Designing a minibinder against an Erysipelothrix response regulator

A leucine sits on a helix of this Erysipelothrix response regulator, offering a partner protein an oily side chain to cover. Around it lie more nonpolar residues, a strand bearing an aspartate and a tyrosine, and a loop with backbone groups available for hydrogen bonding. This is the site for a 73-residue minibinder.

The target sequence, which may be one domain of the protein: MYTITIISHHENLDILDCFDPTWCVKCVHTFPLQSEDTDCFLVDIDYCDHDGAALISWLNQNYHKPIVILTTRYRPKRTLELLVQGAQDYLVEPYNCEITHERITTLIETYDKRKHI

The starting binder: QYYELEIDPNLSEEELEEFLFAMLIELVRDLKSMGSPEMVYYVEKKLKNSSIRTMILIVKAAIKYVNDYRRNQ

Folding the sequences together gives this model.
Amino acid sequence: MYTITIISHHENLDILDCFDPTWCVKCVHTFPLQSEDTDCFLVDIDYCDHDGAALISWLNQNYHKPIVILTTRYRPKRTLELLVQGAQDYLVEPYNCEITHERITTLIETYDKRKHI
Amino acid sequence: QYYELEIDPNLSEEELEEFLFAMLIELVRDLKSMGSPEMVYYVEKKLKNSSIRTMILIVKAAIKYVNDYRRNQ
Repeated sequence: MYTITIISHHENLDILDCFDPTWCVKCVHTFPLQSEDTDCFLVDIDYCDHDGAALISWLNQNYHKPIVILTTRYRPKRTLELLVQGAQDYLVEPYNCEITHERITTLIETYDKRKHI
Repeated sequence: QYYELEIDPNLSEEELEEFLFAMLIELVRDLKSMGSPEMVYYVEKKLKNSSIRTMILIVKAAIKYVNDYRRNQ
């Protein structure tokens, strides 16, 4: 059982249909300034504030947890920028539930903060 | 899984740039899963204000690194 924190202004995300029913899902709309106990962050770059790179950098500095980018459109240049800023993976609409589940699960299970410091 | 870079000579400059970024996304994802922060840093540093020619060199270097790593596992 994993806890997933989604950072987005949008409440009705299509990706929620792909989540494992045993996962605990939290949705926040802004920088999680208070302590969050989570296994993975999903950052919706289409519906967060204008500086997704700053959010990713902040999460890496404060949590040491894997970060997955969510996007509504294939945006290779922007996605690459966010990966080099510290995100570990990305998912693009329309979400494939099998791929979504596998990528999030594998990332949580294989993430080693010693390799990402 | 090994990477190869095959460039369609008929691509416009914009199409080629998009193709190269798409390749880099997959390569950077793999570099992160392999725990290779040096290569991710190399990609980040070299991409600043890079030309298409420079992007091709970056992609080739990343491909060689990932392929060499996988051969030696």

Every gain, loss and unchanged result described here is an estimate from computation, as is every structure, and none is a measurement.

The starting binder works mostly through its first helix. Its Phe21, Leu24, Ile25 and Val28 gather around that leucine, target Leu80, joined by Leu47 from the second helix. Binder Glu26, Arg29 and Lys32 add polar contacts. Each variant is made from the baseline, the best design so far, and compared with it.

What happens with E44T, on the binder's second helix?

Prediction: The substitution is neutral. Binder Glu44 rests against target Val84, and threonine does the same. Dropping the negative charge and shortening the side chain this much makes little difference, so the starting design remains the baseline.

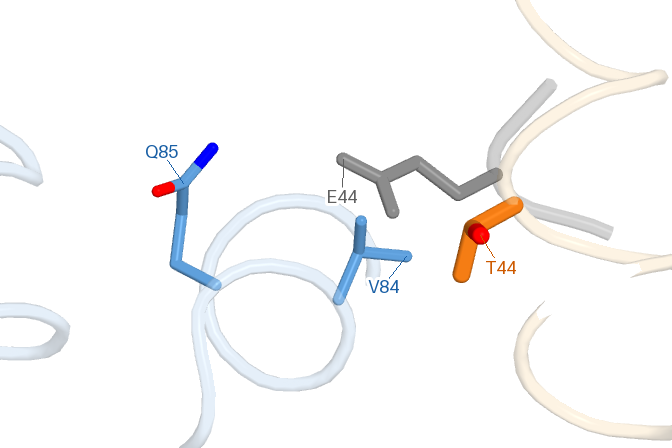
E44T beside target Val84 and Gln85, with the old side chain in gray, the new one in orange and target residues in blue. Throughout, dashed lines are the polar contacts of just the one model drawn; the discussion ignores those that don't recur across predictions.

How does the first helix respond to I25W together with E26I?

Prediction: The pair is strongly deleterious and is set aside. In the baseline, binder Ile25 nestles among target Pro76, Thr79, Leu80, Leu83 and Tyr90, while binder Glu26 hydrogen bonds to that tyrosine. The variant cannot be placed reliably on the target. Tryptophan may be too large for the space, and an isoleucine side chain cannot make the hydrogen bond, but the two effects cannot be separated here.

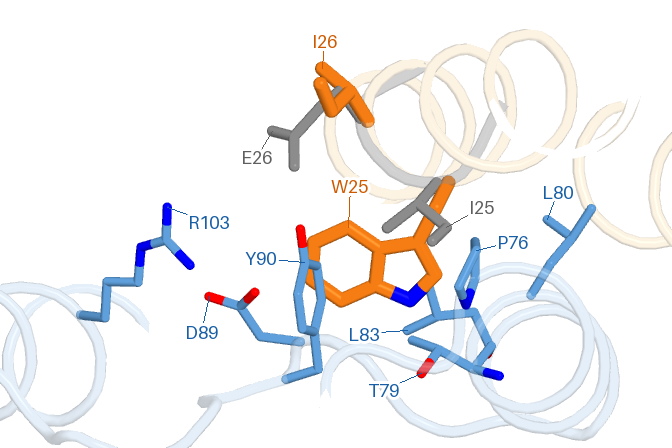
I25W and E26I laid onto the earlier design's pose, near target Pro76, Thr79, Leu80, Leu83 and Tyr90.

What does R29W do, one turn farther along the helix?

Prediction: It is strongly deleterious, and arginine stays. Binder Arg29 lies against target Asp89 and forms a salt bridge with it, although the like charge of target Arg103 is close by. With tryptophan, no dependable arrangement of the complex emerges. A rigid, uncharged ring probably makes a poor replacement for a flexible side chain that pairs with aspartate.

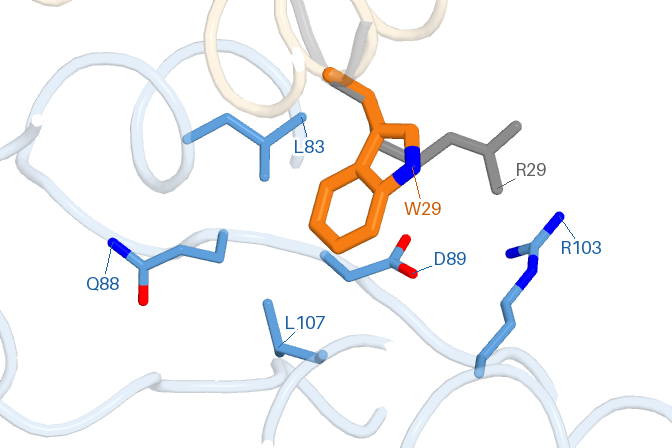
R29W with target Gln88, Asp89 and Arg103 nearby.

What if binder position 44 becomes glycine, in E44G?

Prediction: This is strongly beneficial, and the variant becomes the baseline. Where Glu44 leans on target Val84, Gly44 only grazes it, so added contact does not explain the gain. Since threonine makes no difference, losing the charge is unlikely to be enough. Perhaps removing the side chain altogether lets the second helix settle more comfortably against the target.

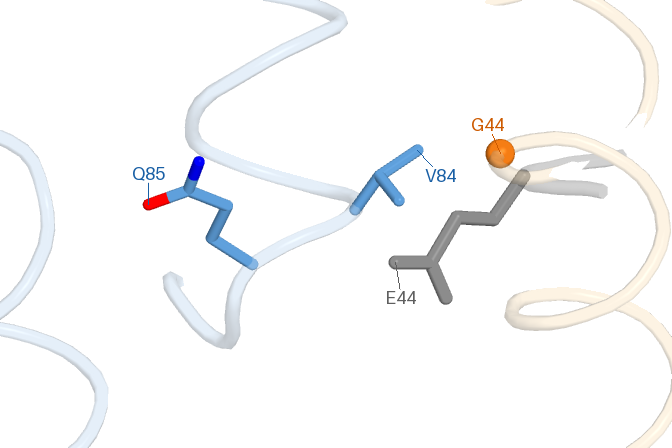
E44G next to target Val84 and Gln85.

How does a polar amide fare on the first helix, with I25Q?

Prediction: The change is deleterious and is not kept. Binder Gln25 still meets target Pro76, Thr79, Leu80 and Tyr90, and it adds a hydrogen bond to target Tyr74. However, isoleucine's contact with target Leu83 disappears, as does the bond between binder Glu26 and target Tyr90. The new hydrogen bond apparently does not repay these losses and the cost of putting an amide in largely nonpolar surroundings.

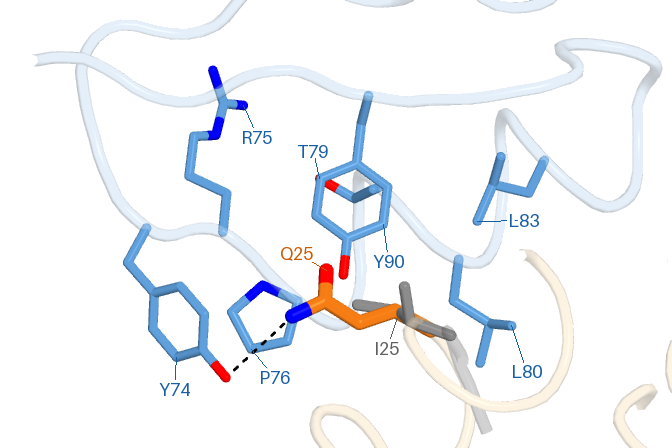
I25Q among target Tyr74, Pro76, Thr79, Leu80, Leu83 and Tyr90.

And what about an acid at the same position, I25E?

Prediction: Glutamate is strongly deleterious, so the baseline holds. Isoleucine's contacts around target Leu80 give way to a complex too uncertain to interpret. Glutamate is about the size of glutamine, which suggests that its charge accounts for the larger penalty. Taking a carboxylate out of water is costly unless a positive partner is there to meet it.

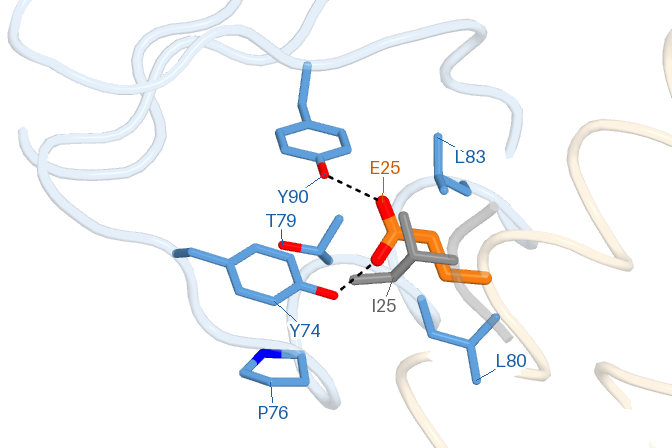
I25E facing target Pro76, Thr79, Leu80, Leu83 and Tyr90.

Does V40M, on the second helix, change anything?

Prediction: The effect is neutral, and valine is retained. Binder Val40 just brushes target Val84. The longer methionine also reaches target Leu83, but both contacts are glancing and probably bury too little surface to matter.

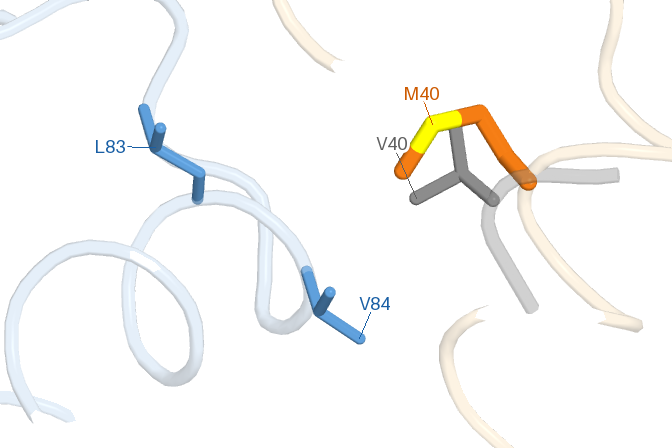
V40M near target Leu83 and Val84.

What follows when R29N puts a small polar residue on the first helix?

Prediction: The result is strongly deleterious, and Arg29 remains. In the baseline this binder arginine touches target Asp89 and Tyr90 and pairs with the aspartate's charge. The asparagine variant has no trustworthy placement. With both a large and a small uncharged residue faring badly, the lost salt bridge is a likely common cause.

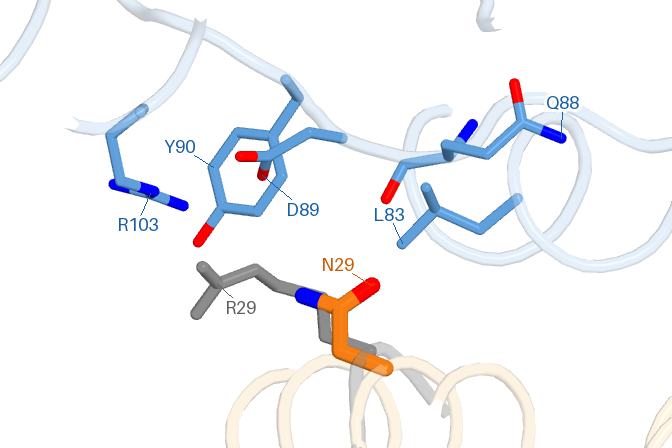
R29N opposite target Asp89, Tyr90 and Arg103.

What comes of combining Y41R, on the second helix, with I58T, on the third?

Prediction: Together they are beneficial, and both enter the baseline. Binder Tyr41 has no consistent contact with the target, and Arg41 only skims target Ile117. Binder position 58 makes no lasting contact as either isoleucine or threonine. The contacts do not explain the improvement, and neither substitution can be credited alone.

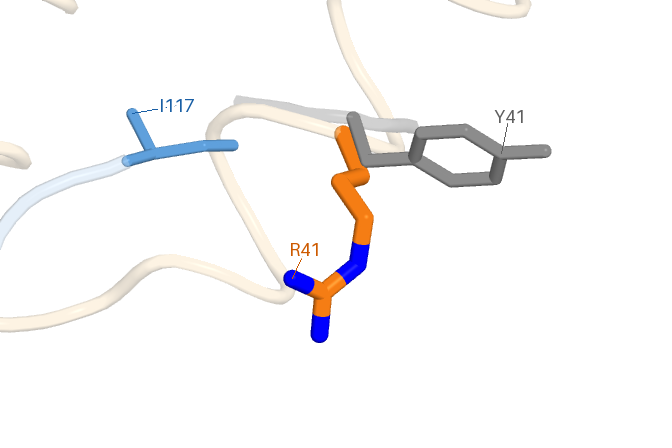
Y41R alongside target Ile117.

How does trading an aromatic ring for a branched side chain, F21I, play out?

Prediction: It comes out neutral. On the first helix, binder Ile21 covers target Pro76, Lys77 and Leu80, just as Phe21 does. A salt bridge also appears between binder Glu17 and target Lys77, with no net benefit. The position seems able to use either kind of nonpolar side chain, and the baseline keeps phenylalanine.

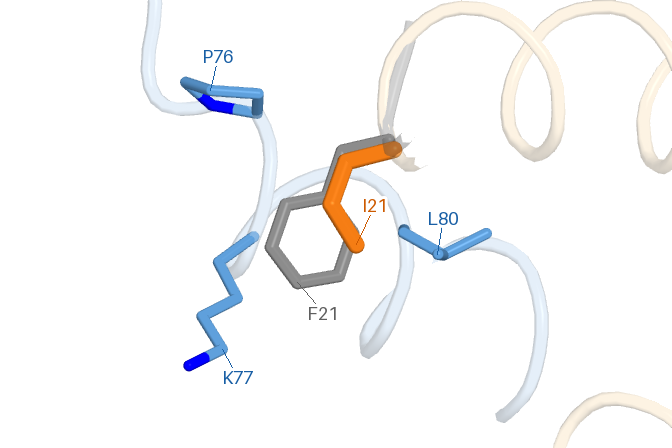
F21I against target Pro76, Lys77 and Leu80.

What do two tyrosines on the first helix, L24Y and K32Y, do?

Prediction: The combination is strongly deleterious, and neither is carried forward. Binder Leu24 normally sits on target Leu80, while binder Lys32 lies against target Leu83 and Ala87 and hydrogen bonds to their backbone. The variant's position on the target is uncertain. Tyrosine could crowd the leucine contact, fail to reproduce lysine's backbone bonds, or both.

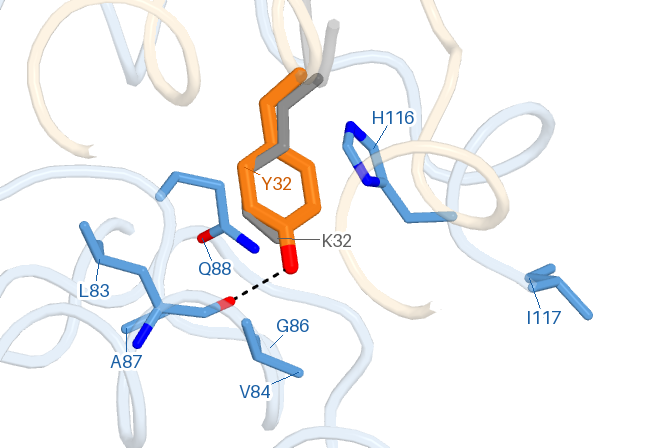
K32Y near target Leu83, Val84, Gly86, Ala87 and Gln88.

What is the effect of I25V, which shortens the side chain by one carbon?

Prediction: Valine is beneficial and joins the baseline. Binder Val25 keeps the contacts with target Pro76, Thr79, Leu80 and Tyr90 but gives up Leu83. Binder Val28 now reaches that leucine instead, and binder Ala22 regains a contact with target Tyr74 seen in the starting design. A slightly smaller nonpolar residue may let the helix seat itself so that its neighbors share more of the packing.

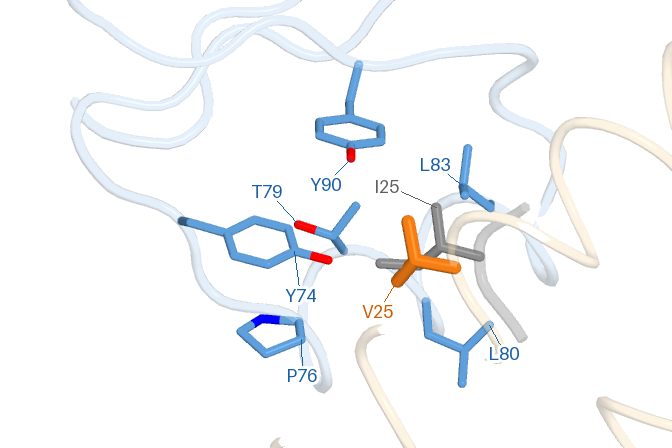
I25V surrounded by target Tyr74, Pro76, Thr79, Leu80, Leu83 and Tyr90.

How does valine do next door, in L24V?

Prediction: Here it is strongly deleterious, so leucine stays. Both binder side chains contact target Leu80, and the variant even adds a contact between binder Val40 and target Val84. Nothing in these contacts accounts for so large a loss. Valine's shorter reach or its lower tendency to form a helix might matter at this position.

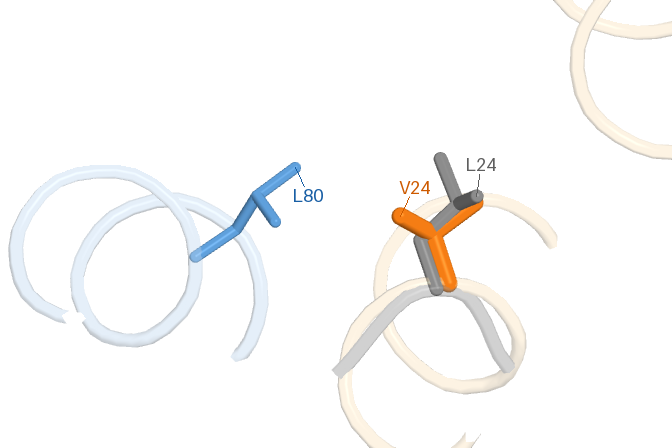
L24V beside target Leu80.

What about P37A, early in the second helix?

Prediction: This substitution is neutral and is not adopted. Binder Pro37 rests on target Ile117, and alanine preserves the contact. A small nonpolar side chain appears to serve here with or without proline's ring.

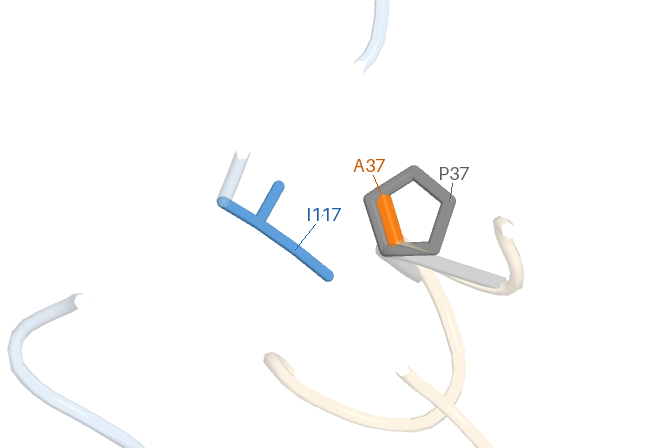
P37A next to target Ile117.

What happens when K32R exchanges one positive residue for another?

Prediction: The exchange is neutral, leaving lysine in place. Binder Lys32 hydrogen bonds to the backbone of target Leu83 and Ala87 and lies against both, as well as Gln88, while its own backbone bonds to target Arg114. Arginine keeps the bonds to Leu83 and Ala87 and adds one to the backbone of target Val84. Its packing shifts to target Gly86 and Gln88, and the Arg114 bond is absent. Either long hydrogen bond donor seems to suit this stretch of backbone.

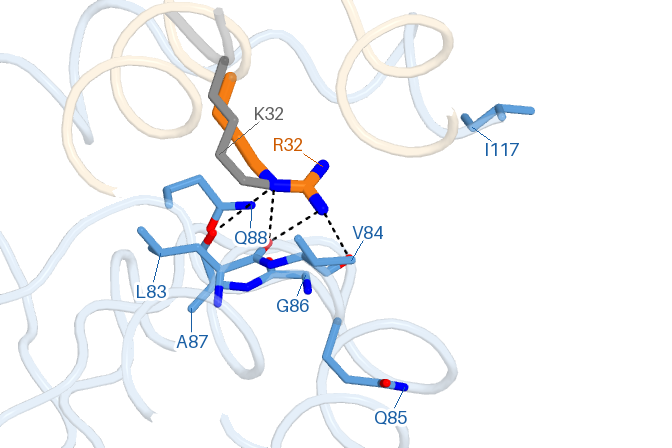
K32R along target Leu83, Val84, Gly86, Ala87 and Gln88.

Does E4Y, in a loop near the binder's amino terminus, make a difference?

Prediction: It is neutral, and the baseline is unchanged. Neither glutamate nor tyrosine makes a persistent contact with the target, which probably explains why such a large change in chemistry counts for so little.

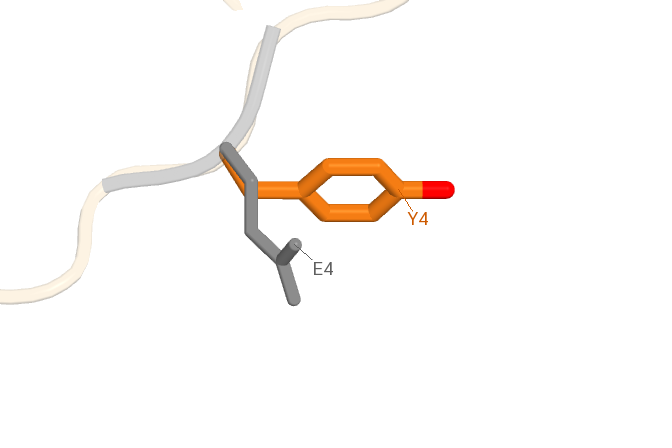
E4Y, with no target residue close enough to be drawn.

How does the binder fare with V25A on the first helix and K45R on the second?

Prediction: This pair is deleterious and is left out. Binder Ala25 still touches target Leu80 and Tyr90 but loses valine's contacts with Pro76 and Thr79, and binder Glu26 no longer hydrogen bonds to Tyr90. Binder position 45 has no regular target contact with either side chain. The contacts point toward alanine as the cause, though this variant alone cannot establish that.

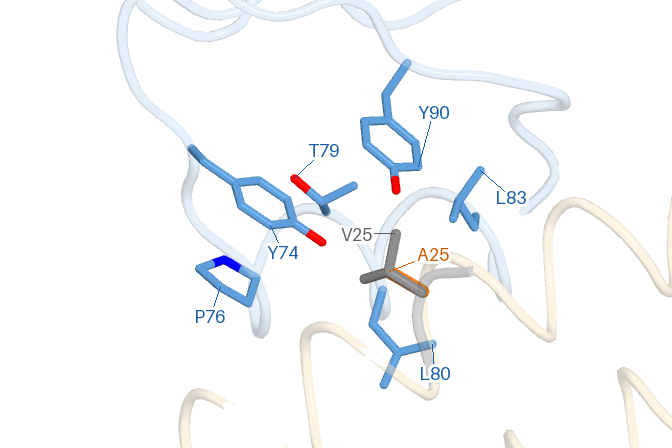
V25A, from the paired variant, near target Pro76, Thr79, Leu80 and Tyr90.

What results from R29K on the first helix together with L47F on the second?

Prediction: The two are neutral together, and neither is kept. Binder Lys29 preserves arginine's salt bridge to target Asp89, its contact with Tyr90 and its closeness to Arg103. Binder Phe47 covers target Leu80 as leucine does and extends to Glu81. Elsewhere, binder Val25 picks up target Leu83, while binder Lys32 loses target Gln88. This fits the idea that position 29 needs a long, positive side chain, although the substitutions could be offsetting each other.

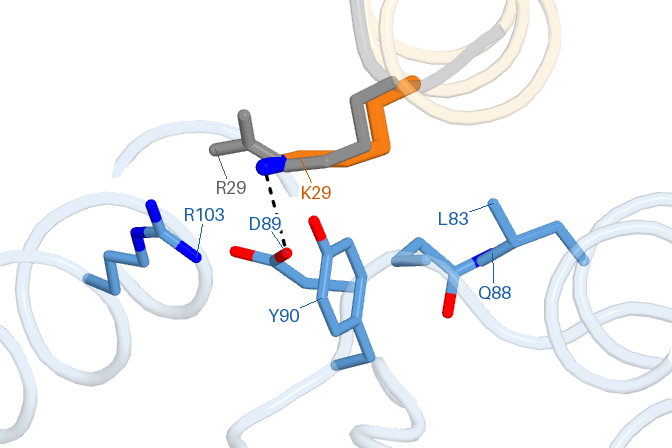
R29K facing target Asp89, Tyr90 and Arg103.

What does V25A do by itself?

Prediction: Alanine alone is deleterious, so Val25 stays. The contacts with target Pro76 and Thr79 again vanish, along with the hydrogen bond from binder Glu26 to target Tyr90. V25A is therefore enough to produce a loss without K45R. A lone methyl group is probably too small to fill the space that valine occupies.

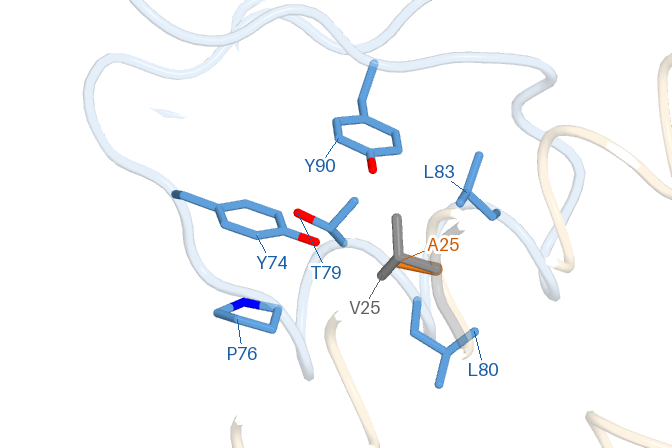
V25A alone, among target Pro76, Thr79, Leu80 and Tyr90.

The best design overall carries I25V, Y41R, E44G and I58T. It is predicted to be far better than the start, and its interface is modelled with confidence.

Its sequence: QYYELEIDPNLSEEELEEFLFAMLVELVRDLKSMGSPEMVRYVGKKLKNSSIRTMILTVKAAIKYVNDYRRNQ

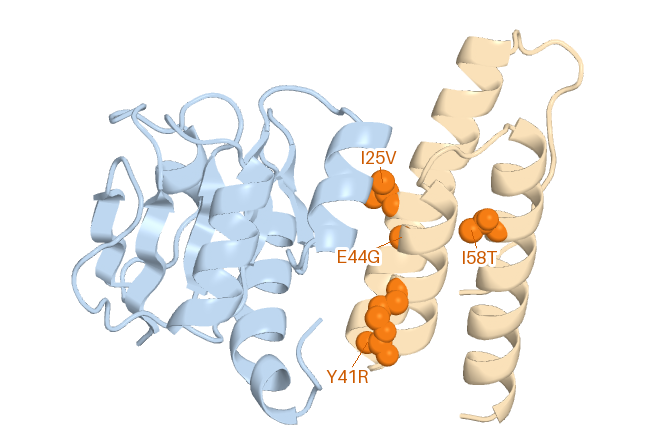
The whole final complex, with the target in pale blue, the binder in pale orange and the side chains that differ from the start as orange spheres.

The predictions favor a binder that surrounds target Leu80 with well-fitted nonpolar side chains, from positions 21, 24, 25, 28 and 47. Position 25 does best with valine. Isoleucine is workable, alanine and glutamine lose ground, and glutamate is heavily penalized. Position 24 strongly prefers leucine to valine, whereas position 21 accepts phenylalanine or isoleucine.

Beside that patch, the predictions favor a long, positive side chain at binder position 29 to pair with target Asp89, and lysine or arginine at 32 to bond with the target backbone at Leu83 and Ala87. The hydrogen bond from binder Glu26 to target Tyr90 accompanies the better designs, though no variant tests it alone. On the second helix, glycine is favored at 44, near target Val84, and Arg41 is favored in combination with Thr58 on the third.

The changes to avoid, on these predictions, lie on the first helix: a polar or undersized residue at 25, valine at 24, and tryptophan or asparagine at 29. Large aromatic residues at 24, 25 and 32 also call for caution, although each appears only alongside another substitution.